Researcher: This site on a Comamonadaceae gamma-glutamyl cyclotransferase mixes hydrophobic side chains with charges of both signs, across helices and loops. How can a nanobody cover the greasy parts without leaving polar groups unpaired?

The target: MTAPSDLHVFVYGTLRRGEANDINRLRPAPRYLGQARICGVLYDLGPYPGLVLGGTDPVLGEVYAIVPELERQLDAIEAVAPVPSGEYARRHVELVLDGRPLRCLVYEIDPLRVRGRPRINAGDWLQRR

The starting nanobody: DVQLQESGGGSVQAGGSLTLSCTASGLGVRILVMGWYRQAPGKERELIATINMFGRPYYKDSVQGRFIITRDNTGDNTKSTVTLQMNRLKPEDTAVYYCNTIAGPDATQTWGQGTRVTVSS

Here is the predicted structure of the unmutated complex.
């Protein structure tokens, strides 16, 4: 009987490598696995983006393997636990990375918070225009 | 555990301003999130504003645009001071305001003793 695989997170905004809040500055350190695309719409909120899942448009992000301690810290930082703010919610998405199917944690913004906000048409926070 | 020091508060007329301050020291653990909850008489405690270790704030809708939370960090986020500037105060803002922190690898909460804010009409 095979145990569930390691925890994985998909990051698409300021947590990305080299961005203002680079996830690699957190401890215990995540392990970078690569880039992937998921279906969604990426919105520009100014200092950070929001992702709404669904549809057929791609959103580029980075996938990391993480330990449970880091997951708890990310939940707190994104204000989804222990007391939810309501702005972001935990979701899981299925994606393929280098031919490998993975189930990844992602933080989806409340669709009401992006009403009237510009879309990042490239689906990539680093290419916002 | 985290040590908290709260200050500020008091009484003002409607339309006035007040500042709350909270300093947290984590004794070697990182302080991930700081903020305030408030509890009015007969009501449940509610989250009003937070700011994470990266400086990203959240505001409850009813205070958005009137309250400003800021955060200064030292010691690689092991000591942090947050300030809540409360502007254009309304009688419904009357409550006890509790500083709250989330810190360490287990994301443990710590609560302050509370600071009373009274806004008269």

Modeller: The structures are computed rather than measured, so every effect on binding is a prediction. Numbering runs sequentially along each chain, not by an antibody scheme. Each variant mutates the working design, the best nanobody so far, and only improvements carry forward.

Researcher: Which way does binding move with glutamine in place of Tyr58 and asparagine in place of Asp106?

Modeller: Upward, by prediction, so both carry forward. In CDR2, Tyr58 packs against target Ser85 and hydrogen-bonds to its backbone; glutamine hydrogen-bonds to both Ser85 and Glu87 and also touches Ala79. In CDR3, Asn106 turns a salt bridge with target Arg72 into a hydrogen bond. The flexible glutamine may suit that polar loop, but neither mutation can be credited alone.

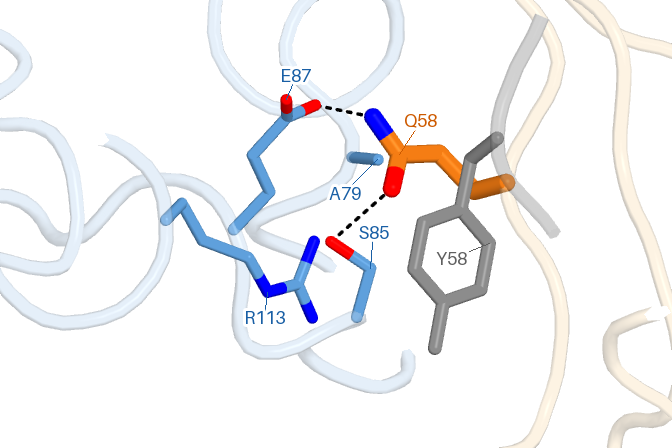
Glutamine (orange) in place of Tyr58 (gray), with target Ala79, Ser85, Glu87 and Arg113 in blue. Only one of the repeated predictions is pictured each time, with dashes for its possible hydrogen bonds; the text follows the consensus of the predictions, so the two can differ.

Researcher: Does arginine in place of Leu32 weaken the interaction?

Modeller: Yes, the predicted loss is large. This CDR1 leucine rests against target Gln73. The arginine variant has no reliable placement, so contacts cannot explain the drop.

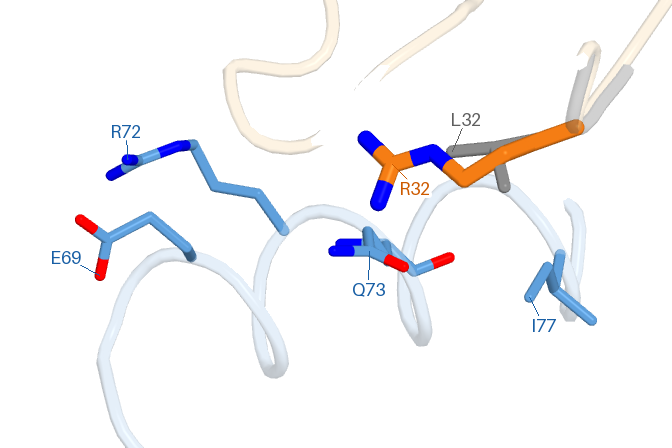
Arginine in place of Leu32, overlaid on the earlier pose, with target Glu69, Arg72, Gln73 and Ile77.

Researcher: Would arginine in place of Gly104 tighten or loosen the grip?

Modeller: Loosen it greatly, as modelled. Gly104, in CDR3, only grazes target Gln73. A long side chain may not fit there, though the variant's position is too uncertain to tell.

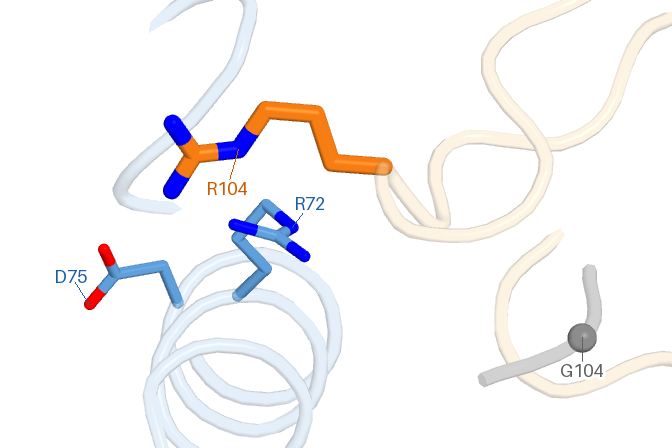
Arginine in place of Gly104, overlaid on the earlier pose, with target Arg72 and Asp75.

Researcher: Does glycine in place of Arg56 enhance affinity over the working design?

Modeller: No, predicted affinity is much diminished. From CDR2, Arg56 lies against target Tyr48 and Tyr88 and forms a salt bridge with Glu78. Glycine has no side chain for either job, and no dependable binding arrangement emerges.

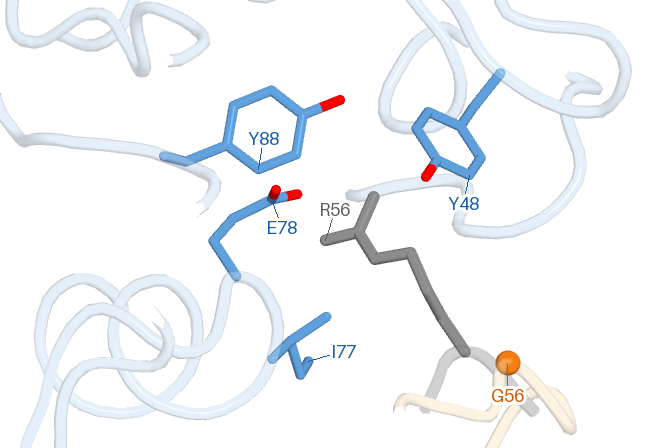
Glycine in place of Arg56, with target Tyr48, Glu78 and Tyr88.

Researcher: Where does binding go with valine in place of Leu32?

Modeller: Downward, in the prediction. Valine keeps the contact with target Gln73 and adds Ile77, so the contacts leave the loss unexplained.

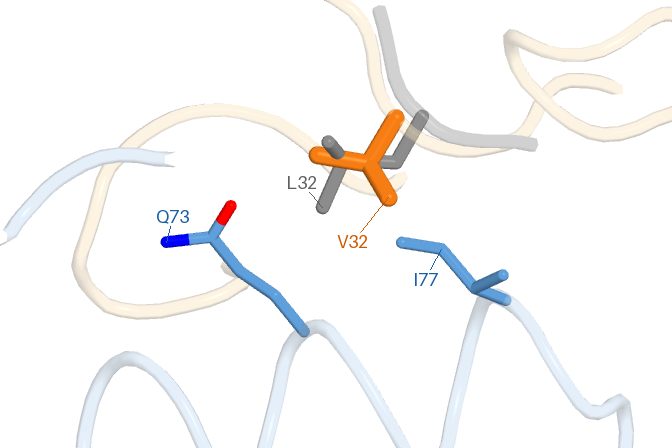
Valine in place of Leu32, with target Gln73 and Ile77.

Researcher: Do glutamate in place of Pro105 and glycine in place of Ala107 weaken the interaction?

Modeller: Yes, this CDR3 pair weakens the modelled interaction. Glu105 keeps the backbone hydrogen bond to target Gln73 and reaches Pro28, while Gly107 gives up alanine's packing against target Arg72. Lost packing, a floppier loop or the new charge could each be responsible.

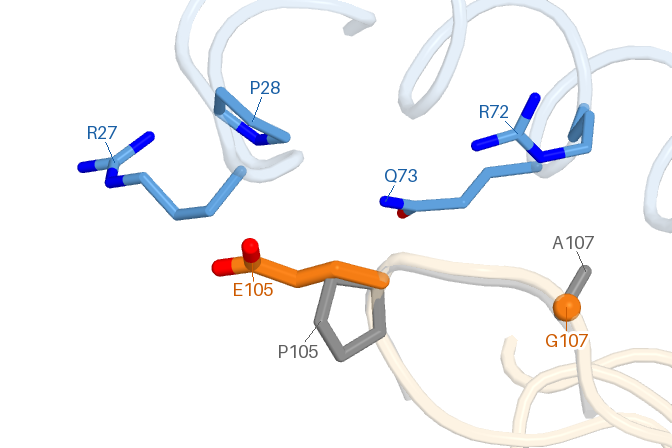
Glutamate in place of Pro105 and glycine in place of Ala107, with target Pro28, Arg72 and Gln73.

Researcher: Would tyrosine in place of Arg56 tighten or loosen the grip?

Modeller: It is expected to loosen it sharply. Tyrosine meets target Ala20 and Asn21 instead of Tyr48 and Tyr88, and the salt bridge disappears. Binder Phe54 gains target Arg25, but binder Met53 loses target Leu26, and binder Gln58 stops packing against target Ala79 and Ser85. Bulk apparently cannot replace charge.

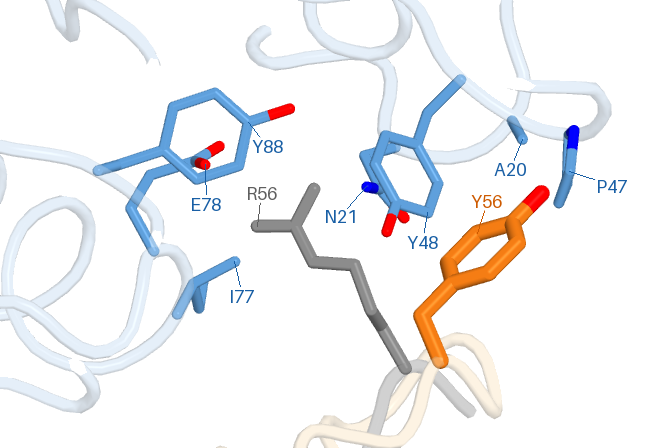
Tyrosine in place of Arg56, with target Ala20, Asn21, Tyr48, Glu78 and Tyr88.

Researcher: Does threonine in place of Arg56 give enhanced affinity?

Modeller: No, computed affinity falls steeply. Threonine makes no lasting target contact. It is uncharged and probably too short to reach arginine's partners.

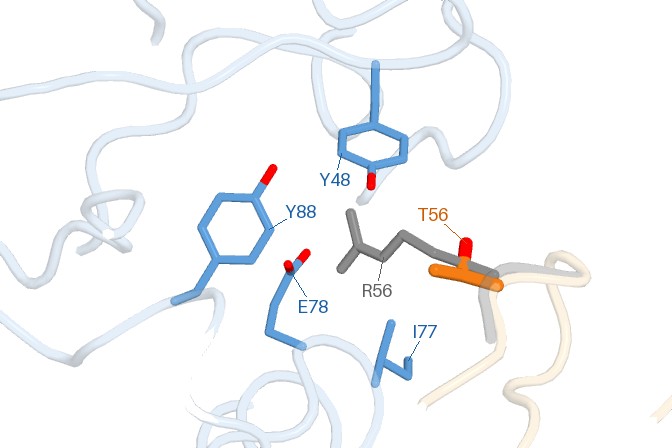
Threonine in place of Arg56, with target Tyr48, Glu78 and Tyr88.

Researcher: Which way does binding move with alanine in place of Val33 and tyrosine in place of Phe54?

Modeller: Downward, as predicted. In CDR1, alanine only brushes target Ala76, where valine packs. In CDR2, tyrosine keeps phenylalanine's contacts with target Asn21 and Ile77. Other contacts shift: binder Leu32 picks up target Ala76, while binder Arg30 and Gln58 lose hydrogen bonds to target Arg25 and Glu87, respectively. The two mutations' effects cannot be separated.

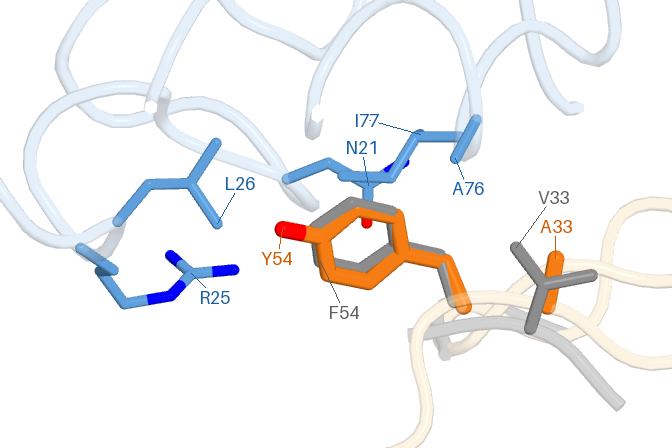
Alanine in place of Val33 and tyrosine in place of Phe54, with target Asn21, Ala76 and Ile77.

Researcher: Does tyrosine in place of Pro105 weaken the interaction?

Modeller: No, the predicted interaction tightens, and Tyr105 joins the working design. The backbone hydrogen bond to target Gln73 survives, while the side chain gains packing against Arg27, Pro28 and Glu69. A broad ring plausibly covers surface that proline cannot reach.

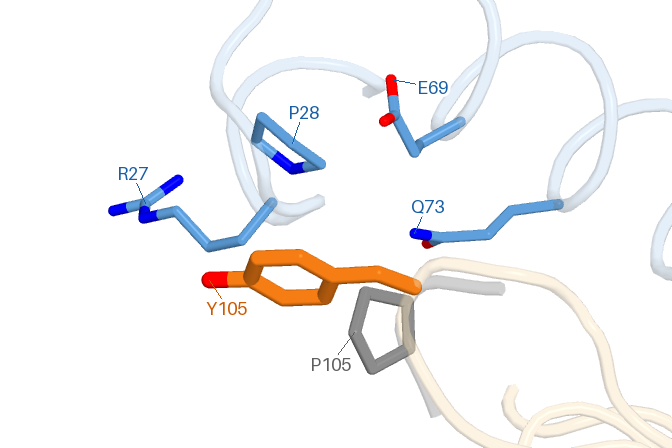
Tyrosine in place of Pro105, with target Arg27, Pro28, Glu69 and Gln73.

Researcher: Would leucine in place of Met53 tighten or loosen the grip?

Modeller: Likely neither, by prediction, so methionine stays. At this CDR2 position, leucine keeps target Ile77 but loses Leu26, and framework Tyr37 of the binder loses target Val83. Hydrophobic contact with Ile77 may suffice.

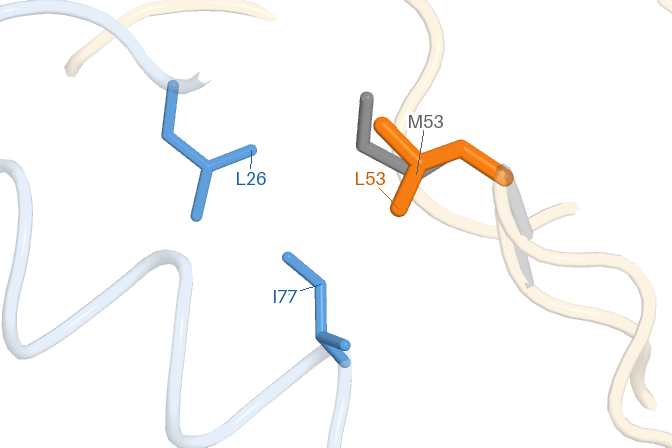
Leucine in place of Met53, with target Leu26 and Ile77.

Researcher: Does glutamine in place of Phe54 enhance affinity?

Modeller: No, modelled affinity is greatly diminished. Glutamine touches target Thr14 and hydrogen-bonds to Asn21, but abandons Ile77. Although binder Arg56 gains a hydrogen bond to that isoleucine's backbone, polar bonds seem a poor exchange for the ring's hydrophobic cover.

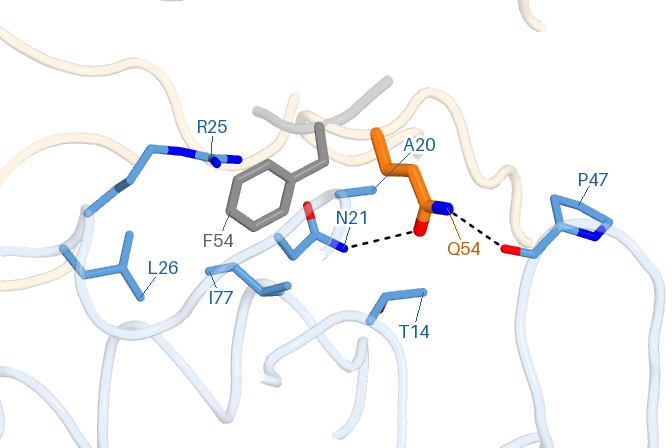
Glutamine in place of Phe54, with target Thr14, Asn21 and Ile77.

Researcher: With binder Tyr105 now present, where does valine in place of Leu32 move binding?

Modeller: Far downward, in the prediction. Valine again touches target Gln73 and Ile77, but now binder Met53 loses its hold on Ile77. Branching close to the backbone may disturb the neighbouring packing.

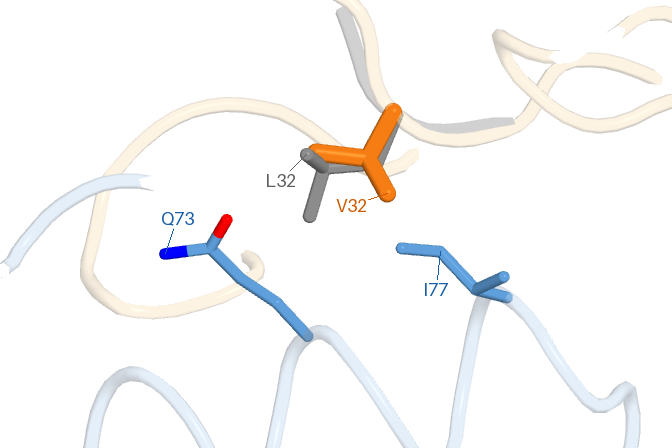
Valine in place of Leu32, with target Gln73 and Ile77.

Researcher: Does valine in place of Ile102 weaken the interaction?

Modeller: Yes, it weakens the computed interaction. This CDR3 isoleucine sits against target Ala76 and Pro82. Valine, one carbon smaller, hardly reaches either, and a new contact from binder Gln109 to Pro82 apparently cannot compensate.

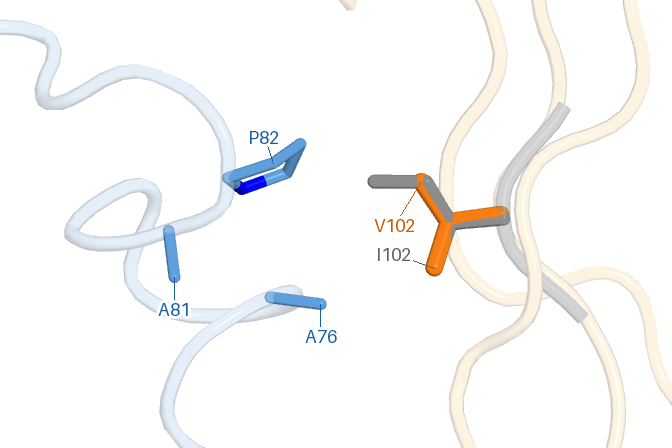
Valine in place of Ile102, with target Ala76, Ala81 and Pro82.

Researcher: Would lysine in place of Arg56 tighten or loosen the grip?

Modeller: Tighten it, as modelled, so lysine is kept. In the current working design, Arg56 packs against and hydrogen-bonds to target Tyr48, and its salt bridge is with Glu87. Lysine retains the packing and salt bridge without that hydrogen bond. Positive charge probably separates it from glycine, tyrosine and threonine, but the contacts don't explain its advantage over arginine.

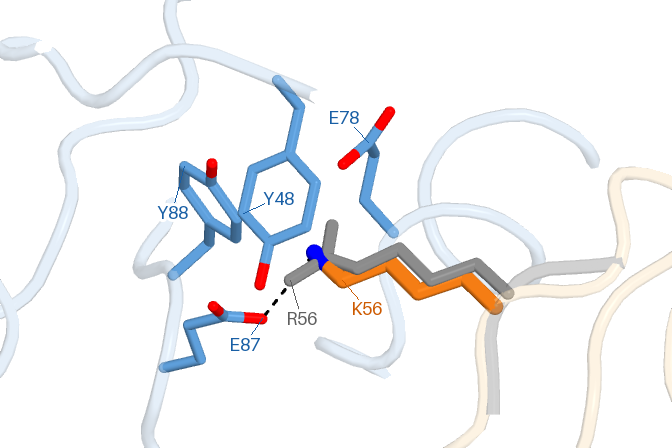
Lysine in place of Arg56, with target Tyr48, Glu78, Glu87 and Tyr88.

Researcher: Does lysine in place of Arg30 enhance affinity?

Modeller: No, predicted affinity is comparable, and arginine stays. From CDR1, it hydrogen-bonds to the backbone of target Arg25, a residue lysine merely skims. That bond seems to contribute little.

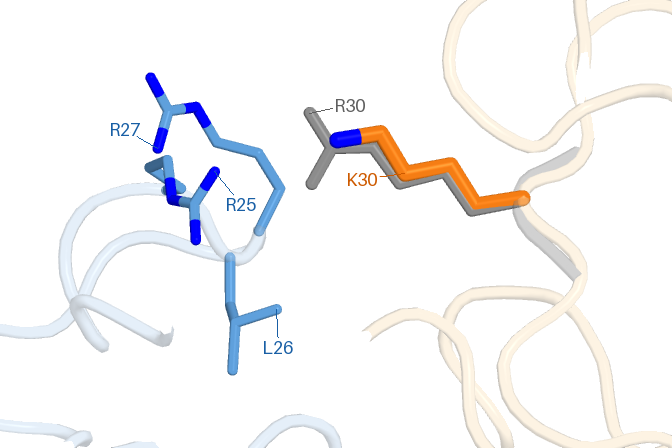
Lysine in place of Arg30, with target Arg25, Leu26 and Arg27.

Researcher: Which design is best overall?

Modeller: The nanobody with Lys56, Gln58, Tyr105 and Asn106. It is predicted to bind far better than the start, with a confidently modelled interface.

Its sequence: DVQLQESGGGSVQAGGSLTLSCTASGLGVRILVMGWYRQAPGKERELIATINMFGKPQYKDSVQGRFIITRDNTGDNTKSTVTLQMNRLKPEDTAVYYCNTIAGYNATQTWGQGTRVTVSS

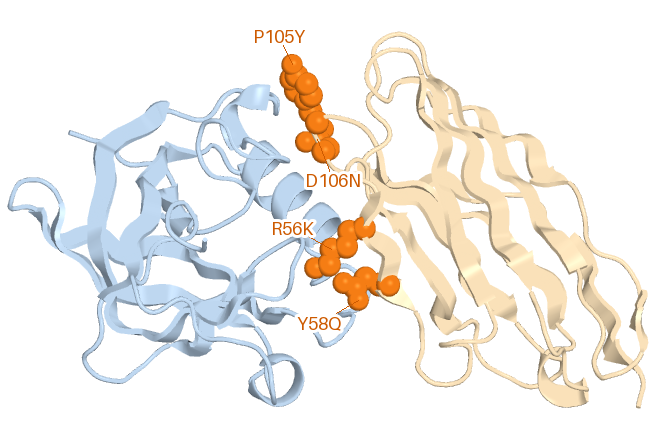
The final complex, with the target pale blue, the binder pale orange and side chains that differ from the start as orange spheres.

Researcher: What does this target want from a binder?

Modeller: The predictions favor hydrophobic cover around target Gln73, Ala76, Ile77 and Pro82, supplied by binder Leu32, Val33, Phe54, Ile102 and either methionine or leucine at 53. They also favor a long, positive side chain at binder 56, preferably lysine, beside target Tyr48 and Glu87, and tyrosine at binder 105 against target Arg27 and Pro28. Hydrogen-bonding amides at binder 58 and 106 are supported as a pair, while 30 accepts arginine or lysine.

In the binder, the predictions argue against removing the charge at 56, shortening 32 or 102 to valine, placing glutamine at 54, or introducing arginine at 32 or 104.